Substitutions in an antibody Fv directed at a Flavobacteriales T9SS domain

A site made largely of β-strands, where exposed aromatic and aliphatic side chains lie among acids, amides and a lysine, asks a binder to cover nonpolar surface while accommodating the polar groups beside it. The site studied here belonged to a T9SS C-terminal target domain-containing protein from Flavobacteriales.

Target sequence: MFCRVDLSIYPNPVFEFLHVSVSNDVIGESYQIVNQLGQVVLTGKIDNKNLILDLANIEKGIYILEVQTVKKELFKIL

Starting Fv: VH: QVKLVQSGAEVKKPGASVKVSCKASGYNFISLLLAWVRQAPGQGLEWIGEIRIDKDKTNYAQKFQGRATMTADTSTSTVYMELSSLRSEDTAVYYCARVNKSKLNYDVWGQGTTVTVSS VL: DIQMTQSPSSLSASVGDRVTITCQASQDVEDLLNWYQQKPGKAPKLLIYYGDTLQSGVPSRFSGSGSGTDYTFTISSLQPEDIATYYCQQAFSDRRTFGGGTKVEIK

Here is the predicted structure of the unmutated complex.
Amino acid sequence: MFCRVDLSIYPNPVFEFLHVSVSNDVIGESYQIVNQLGQVVLTGKIDNKNLILDLANIEKGIYILEVQTVKKELFKIL
Amino acid sequence: QVKLVQSGAEVKKPGASVKVSCKASGYNFISLLLAWVRQAPGQGLEWIGEIRIDKDKTNYAQKFQGRATMTADTSTSTVYMELSSLRSEDTAVYYCARVNKSKLNYDVWGQGTTVTVSS
Amino acid sequence: DIQMTQSPSSLSASVGDRVTITCQASQDVEDLLNWYQQKPGKAPKLLIYYGDTLQSGVPSRFSGSGSGTDYTFTISSLQPEDIATYYCQQAFSDRRTFGGGTKVEIK
Repeated sequence: MFCRVDLSIYPNPVFEFLHVSVSNDVIGESYQIVNQLGQVVLTGKIDNKNLILDLANIEKGIYILEVQTVKKELFKIL
Repeated sequence: QVKLVQSGAEVKKPGASVKVSCKASGYNFISLLLAWVRQAPGQGLEWIGEIRIDKDKTNYAQKFQGRATMTADTSTSTVYMELSSLRSEDTAVYYCARVNKSKLNYDVWGQGTTVTVSS
Repeated sequence: DIQMTQSPSSLSASVGDRVTITCQASQDVEDLLNWYQQKPGKAPKLLIYYGDTLQSGVPSRFSGSGSGTDYTFTISSLQPEDIATYYCQQAFSDRRTFGGGTKVEIK
């Protein structure tokens, strides 16, 4: 098996709540959300294969969800 | 430790409005996301809508759009749900519930408010 | 709105029986599915979220499974205190609809 992690996000674009599905092998890892300027706007721990991120107070724009430095998902907040 | 206490029973005539309250305690009120759910006698749970208090943002079921209005009063830590143009099918127990924003489930419920619409 | 079809509408079972309730969504709800228990005259109580994750303090005889549009709730060994109506709810949409409920009785 490759060291790739299944990481999916929904919906994209998102208004309020971003749903994150991950494989079990990243439970216990950290995540971060990074804006287009490279600034981290949200961080946390992955404690379940299902993770809900409340984005209501994050400015509209394009962001990257990062889990470990090599697993990234691009998404848009409306 | 969030606790939701609702207003008392109401009896209304068709065509009137009702305003049910839900007082929250035990947490930062402005950070709450609250839902309203009703249950007619002998029937299932019916979702009415949600209010995000810090944004004063509301979302209603299509069926209730235009009839239901949710508001918040931060000075009393109270959310209101008003349902207008009442008819007999609006007879129900009305619940408020806290939305757990990290899990999107309803983990705290009010005791319910019985609203009776009779002609 | 996402329609949730719950089956059966009612059932009777003996103490110790395995009880199974199903919930079908009109579209994929991505495991964002909750199960609630409601006893007569009481507010609903959360049992399961994410389709399969047990709420803290809920007995292990309760479980959930499924994915996509098809979800199952199971009581492995029915107890007298499990007399209630059970509801599924999808939380995938911001309009979070409930199933029609399943009334469980002891026979």

All structures were predicted, and the binding outcomes were computed from them rather than measured. Binder residues are marked VH or VL, and numbering runs sequentially along each chain. Each variant was built from, and compared with, the best design so far.

1. VL Thr53 to Asn changed a CDR-L2 residue that only grazed target Asn48. Predicted binding was reduced, and threonine was kept. Asparagine made equally little contact, while VL Tyr50 stopped packing against target Asn48 and VH Lys55 lost its hydrogen bond to target Asn57. The cost may therefore have been indirect.

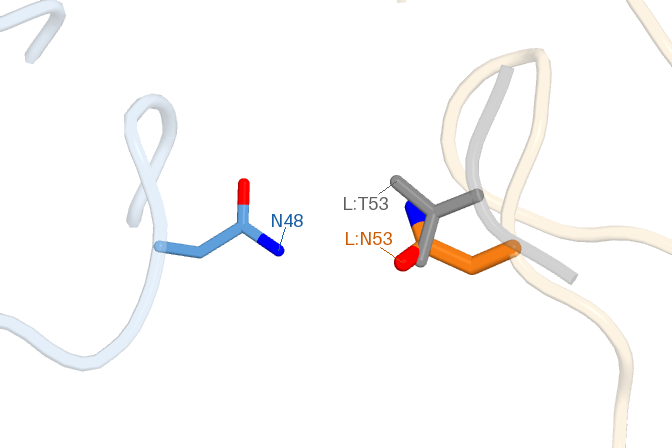
VL Thr53 to Asn, with the old side chain in gray, the new one in orange and target Asn48 in blue. Here and below, any dashes link polar atoms that lie close in one sampled model; the description keeps to bonds found in a majority of the models.

2. VH Lys103 to Arg, VL Thr53 to Asn and VL Phe92 to Val were combined. The lysine (CDR-H3) had brushed target Ile52, the threonine had grazed target Asn48, and the phenylalanine (CDR-L3) had rested on target Tyr10. Predicted binding was weaker, and none was retained. Arginine formed a salt bridge with target Asp47, asparagine hydrogen-bonded to target Asn48, and valine still met target Tyr10, but VL Tyr50 again lost its packing against target Asn48. Added polar contacts were evidently not enough, although no single substitution could be blamed.

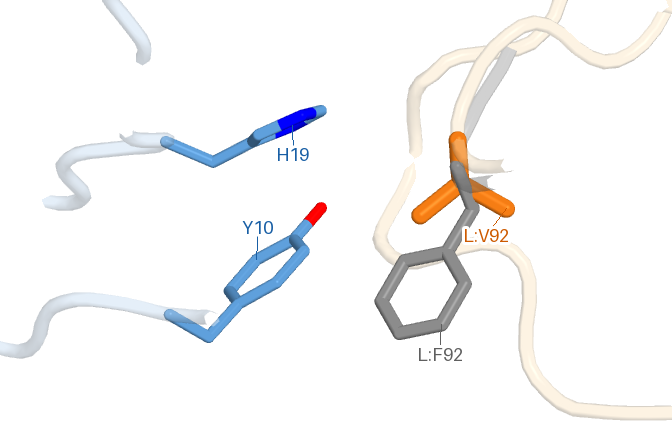
VL Phe92 to Val, shown with target Tyr10 and His19.

3. VL Tyr50 to Gly replaced a CDR-L2 residue that lay against target Asn48, Asn50 and Ile52 and hydrogen-bonded to the backbone of target Asn50. The substitution was predicted to diminish binding. Glycine kept only marginal contact with target Asn50, probably leaving bare the surface that the ring had covered.

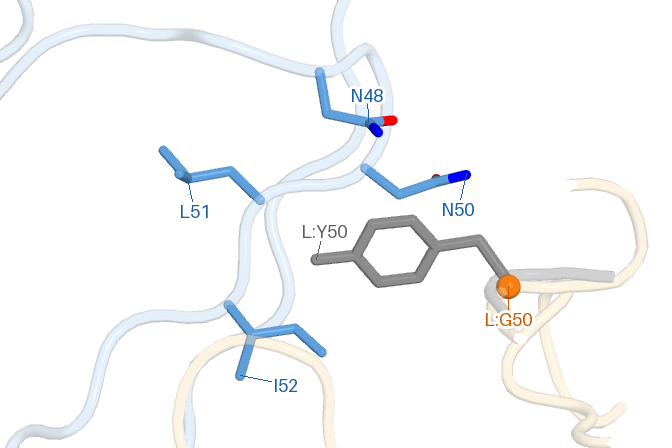
VL Tyr50 to Gly, shown with target Asn48, Asn50, Leu51 and Ile52.

4. VL Phe92 to Leu exchanged the ring resting on target Tyr10 for a branched aliphatic group. Predicted binding was essentially unchanged, and phenylalanine stayed. Leucine packed against the same tyrosine, suggesting that this contact did not require an aromatic partner.

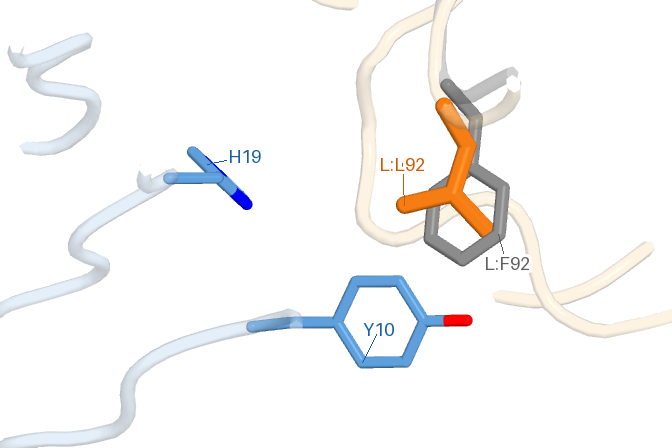
VL Phe92 to Leu, beside target Tyr10 and His19.

5. VH Ser102 to Tyr enlarged a CDR-H3 residue in slight contact with target Ile52. Predicted binding was much weaker. The complex could not be modelled reliably, so no new contacts could be assigned. One possibility was that the loop had too little room for the ring.

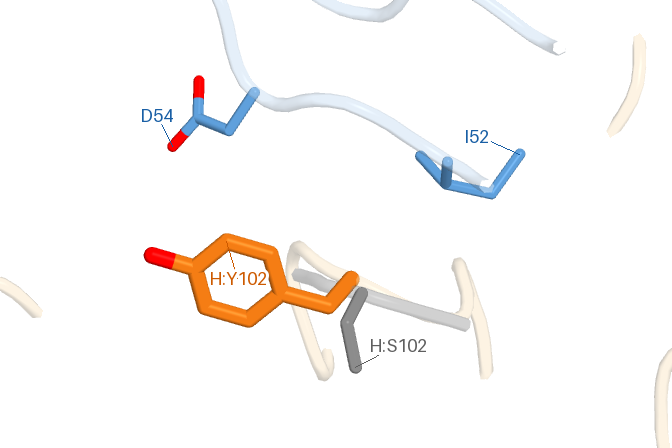
VH Ser102 to Tyr, shown with target Ile52 and Asp54.

6. VL Tyr50 to Phe removed the hydroxyl from the residue that covered target Asn48, Asn50 and Ile52 and hydrogen-bonded to the target backbone. Predicted binding was improved, and this variant became the best design so far. Phenylalanine kept the packing without the hydrogen bond. Together with the glycine variant, this suggested that the ring mattered most, and that the hydroxyl might not have repaid the cost of shedding its water.

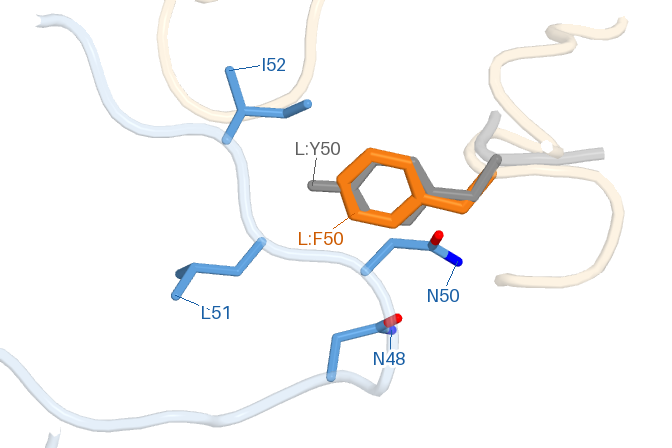
VL Tyr50 to Phe, shown with target Asn48, Asn50, Leu51 and Ile52.

7. VH Lys101 to Asp reversed the charge of a CDR-H3 residue that lay against target Phe17 and formed a salt bridge with target Asp54. Predicted binding was sharply reduced, and the placement of the Fv became uncertain. The short acidic side chain was probably repelled by target Asp54 and less able to cover the neighbouring ring.

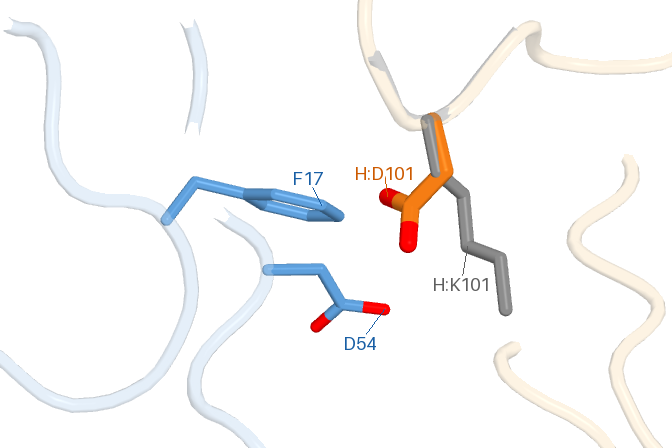
VH Lys101 to Asp, superimposed on the earlier design's pose, with target Phe17 and Asp54.

8. VH Arg52 to Tyr altered a CDR-H2 residue that packed against target Glu16 and formed salt bridges with both it and target Asp54. This was predicted to diminish binding greatly, and no dependable bound structure emerged. A neutral ring presumably could not replace a positive group shared between two acids.

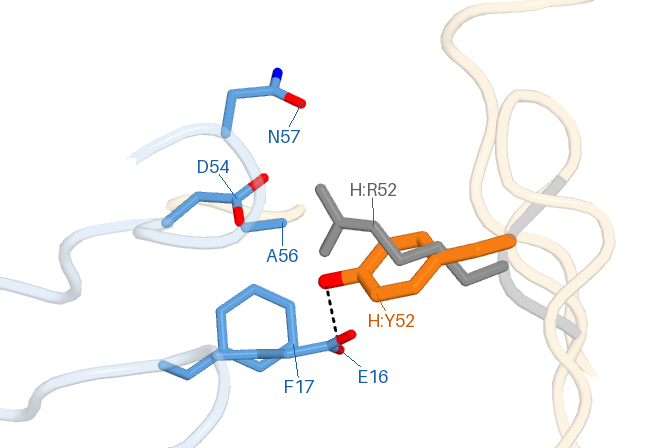
VH Arg52 to Tyr, shown with target Glu16, Phe17, Asp54, Ala56 and Asn57.

9. VH Leu33 to Gln, VH Asp54 to Tyr and VH Ser102 to Tyr were made together. The leucine (CDR-H1) had rested on target Phe17, while the aspartate (CDR-H2) and serine had only skimmed target Asn57 and Ile52, respectively. Predicted binding was far weaker, with no trustworthy arrangement of the complex. VH Ser102 to Tyr had done similar damage alone and might have sufficed here, so the effects of the other two remained unknown.

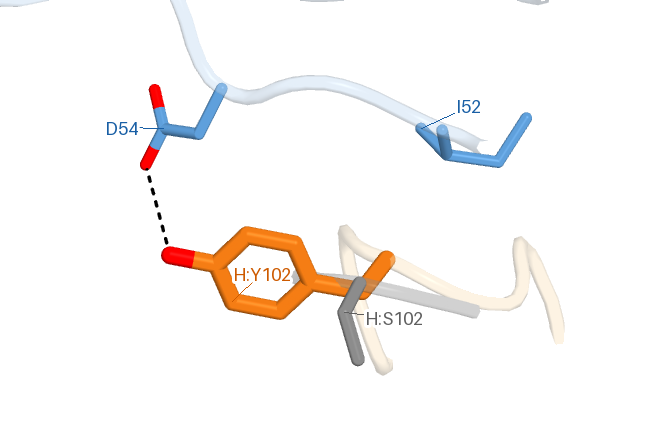
VH Ser102 to Tyr in the combined variant, with target Ile52 and Asp54.

10. VH Ser102 to Phe placed a nonpolar ring where serine had lightly touched target Ile52. The variant showed reduced predicted binding, though the loss was smaller than with tyrosine. Phenylalanine still hardly reached that isoleucine, so it apparently added bulk without useful packing.

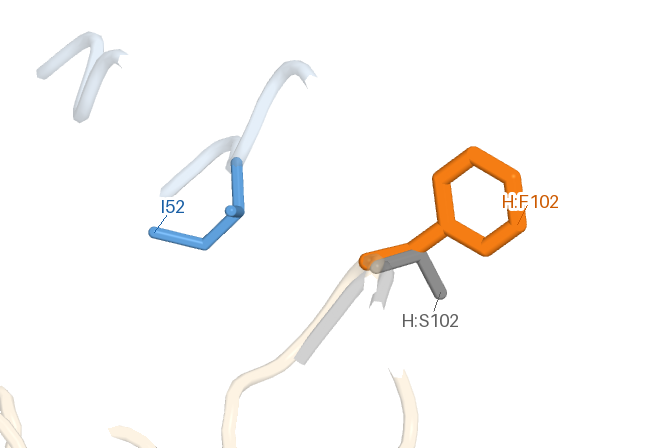
VH Ser102 to Phe, beside target Ile52.

11. VL Phe92 to Trp enlarged the ring facing target Tyr10. Predicted binding stayed about the same, and the substitution was not adopted. Tryptophan packed against the tyrosine as phenylalanine and leucine had, implying that this position accepted nonpolar side chains of several sizes.

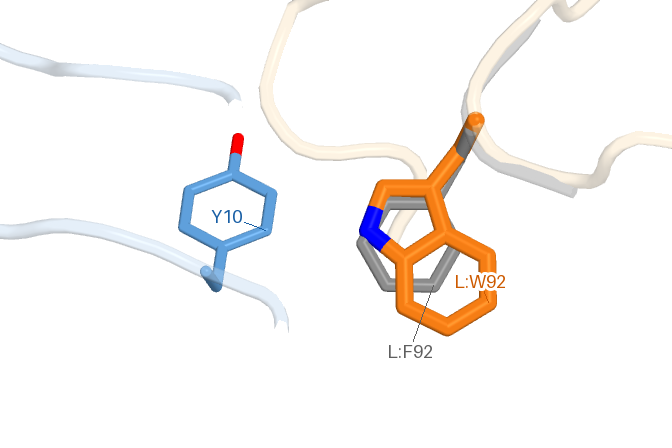
VL Phe92 to Trp, beside target Tyr10.

12. VH Arg52 to Leu put a hydrocarbon side chain in place of the partner of target Glu16 and Asp54. Predicted binding was greatly reduced, and the Fv could not be positioned with confidence. Leucine could mimic part of arginine's nonpolar stem but probably left both acids uncompensated.

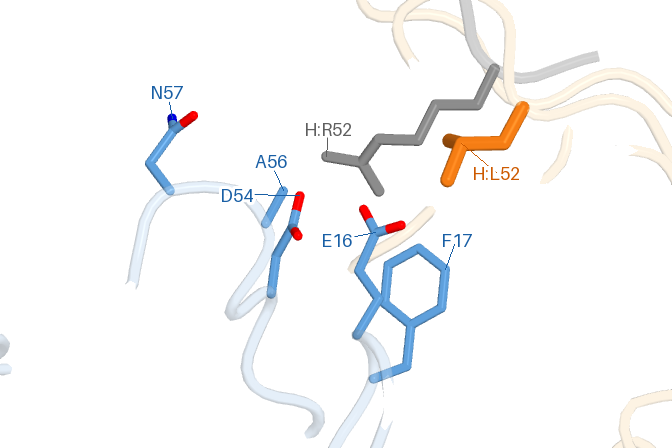
VH Arg52 to Leu, shown with target Glu16, Phe17, Asp54, Ala56 and Asn57.

13. VH Leu104 to Val shortened a CDR-H3 side chain that sat against target Phe17 and Ile52. Although conservative, the change was predicted to diminish binding severely, and it left the bound geometry unresolved. Valine branches closer to the backbone and may have lacked the reach to meet both nonpolar residues.

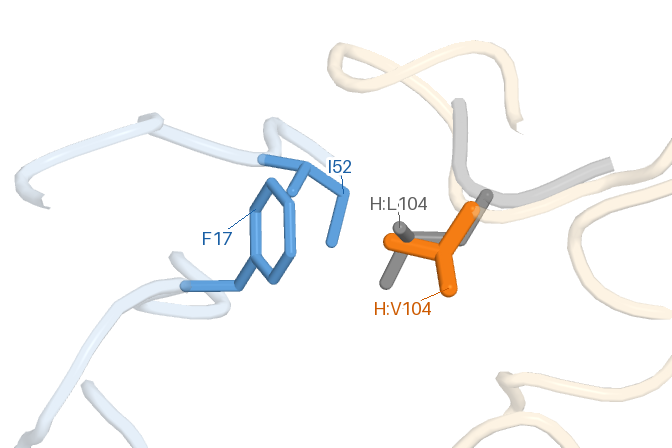
VH Leu104 to Val, shown with target Phe17 and Ile52.

14. VH Arg52 to Gln offered a neutral amide to target Glu16 and Asp54, the arginine's salt-bridge partners. Predicted binding was much weaker, and the model gave no reliable contacts. With aromatic, aliphatic and polar replacements all faring badly, the position appeared to depend on arginine's charge and length.

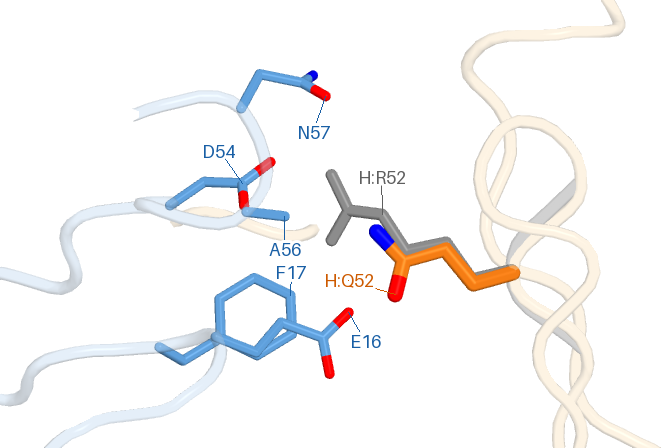
VH Arg52 to Gln, superimposed on the earlier design's pose, with target Glu16, Phe17, Asp54, Ala56 and Asn57.

15. VH Ser102 to Met introduced a long, flexible side chain where serine had grazed target Ile52. Weaker predicted binding followed. Methionine likewise made little contact, although VH Arg52 gained packing against target Ala56 and VH Asp54 gained a hydrogen bond to target Asn57. These contacts did not explain the loss, but all three replacements pointed to a preference for a small residue.

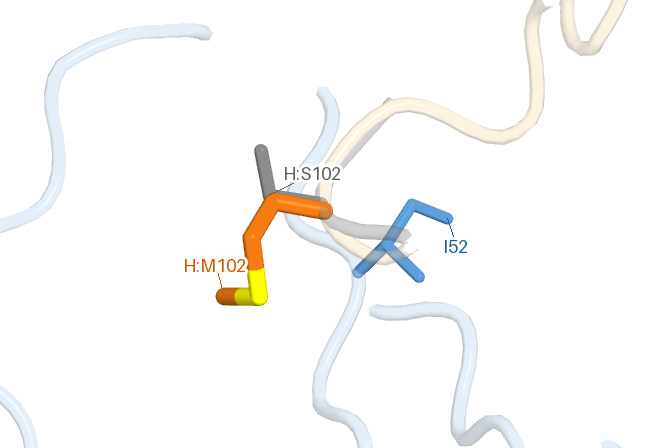
VH Ser102 to Met, beside target Ile52.

16. VL Glu30 to Arg reversed the charge of a CDR-L1 residue lying against target Tyr10. The substitution was predicted to boost binding and joined VL Phe50 in the best design so far. Arginine preserved the packing and added hydrogen bonds to target Ser8 and His19. Its length and hydrogen-bond donors probably let it engage polar groups that glutamate had not.

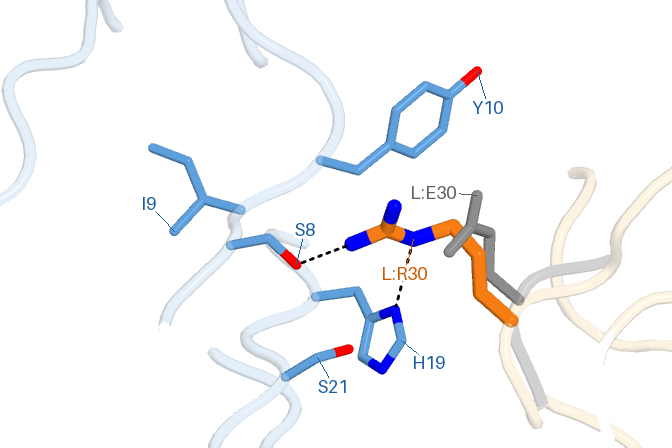
VL Glu30 to Arg, shown with target Ser8, Ile9, Tyr10, His19 and Ser21.

17. VH Leu104 to Asp introduced a charge where leucine had covered target Phe17 and Ile52. Predicted binding was severely reduced. Aspartate kept only the isoleucine contact, while VL Arg30 lost its hydrogen bond to target Ser8 and VL Leu32 no longer packed against target Ile52. A short carboxylate probably suited this nonpolar patch poorly and disturbed the surrounding fit.

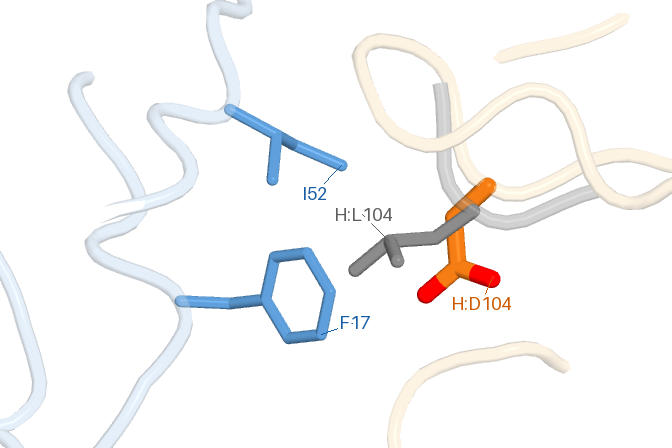
VH Leu104 to Asp, shown with target Phe17 and Ile52.

18. VH Leu33 to Met, VH Asp54 to Ala and VL Phe92 to Leu were combined. The original residues had, respectively, packed against target Phe17, brushed target Asn57 and rested on target Tyr10. Predicted binding was stronger, and all three were kept. Methionine and the new leucine held the same aromatic partners, alanine made no consistent contact, and VH Lys101 lost its salt bridge with target Asp54. The contacts did not account for the gain. VL Phe92 to Leu had been neutral in an earlier background, which hinted at the VH substitutions, but neither was tested alone.

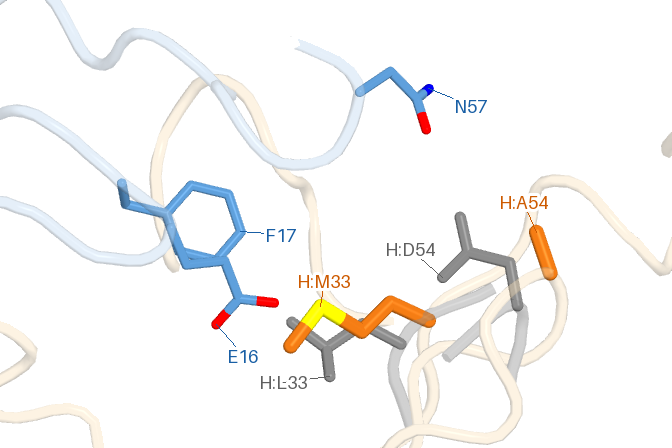
VH Leu33 to Met and VH Asp54 to Ala, shown with target Glu16, Phe17 and Asn57.

Variant 18 was the best design overall, carrying VH Leu33 to Met, VH Asp54 to Ala, VL Glu30 to Arg, VL Tyr50 to Phe and VL Phe92 to Leu. Its predicted binding was much stronger than that of the starting Fv, and its interface was modelled with confidence.

Final Fv: VH: QVKLVQSGAEVKKPGASVKVSCKASGYNFISLMLAWVRQAPGQGLEWIGEIRIAKDKTNYAQKFQGRATMTADTSTSTVYMELSSLRSEDTAVYYCARVNKSKLNYDVWGQGTTVTVSS VL: DIQMTQSPSSLSASVGDRVTITCQASQDVRDLLNWYQQKPGKAPKLLIYFGDTLQSGVPSRFSGSGSGTDYTFTISSLQPEDIATYYCQQALSDRRTFGGGTKVEIK

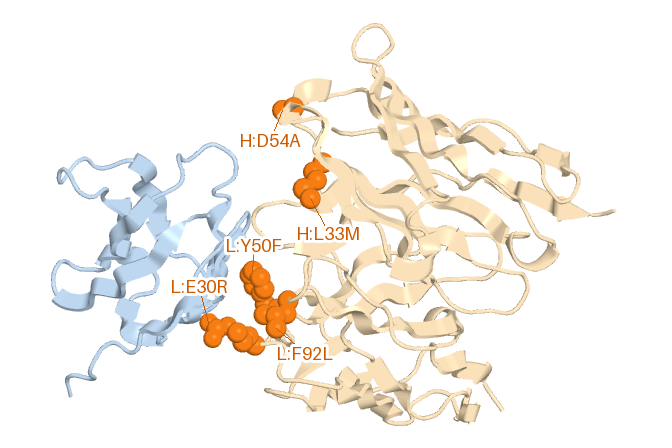
The whole final complex, with the target in pale blue, the binder in pale orange and the side chains that differ from the start as orange spheres.

Overall, the predictions favored nonpolar cover for target Phe17 and Ile52, with a positive charge facing the adjacent acids. VH Leu104 spanned the nonpolar pair and VH Arg52 bridged target Glu16 and Asp54, and neither tolerated any replacement tried. VH Met33 and VH Lys101 also covered target Phe17, and the lysine's salt bridge appeared dispensable. On the light chain, the predictions favored a ring without a hydroxyl at VL position 50 and an arginine at VL position 30 that could reach target Ser8 and His19. Leucine, phenylalanine and tryptophan served about equally at VL position 92.

Other modelled contacts were never varied, so their importance remained open. VL Leu32 lay against target His19 and Ile52, VL Asp52 paired with target Lys49, and VH Lys55 met target Ala56 and Asn57.

The predictions argued against a neutral residue at VH position 52, an acid at VH position 101, bulk at VH position 102, and a shorter or acidic side chain at VH position 104. They also disfavored removing the ring at VL position 50 and exchanging VL Thr53 for asparagine.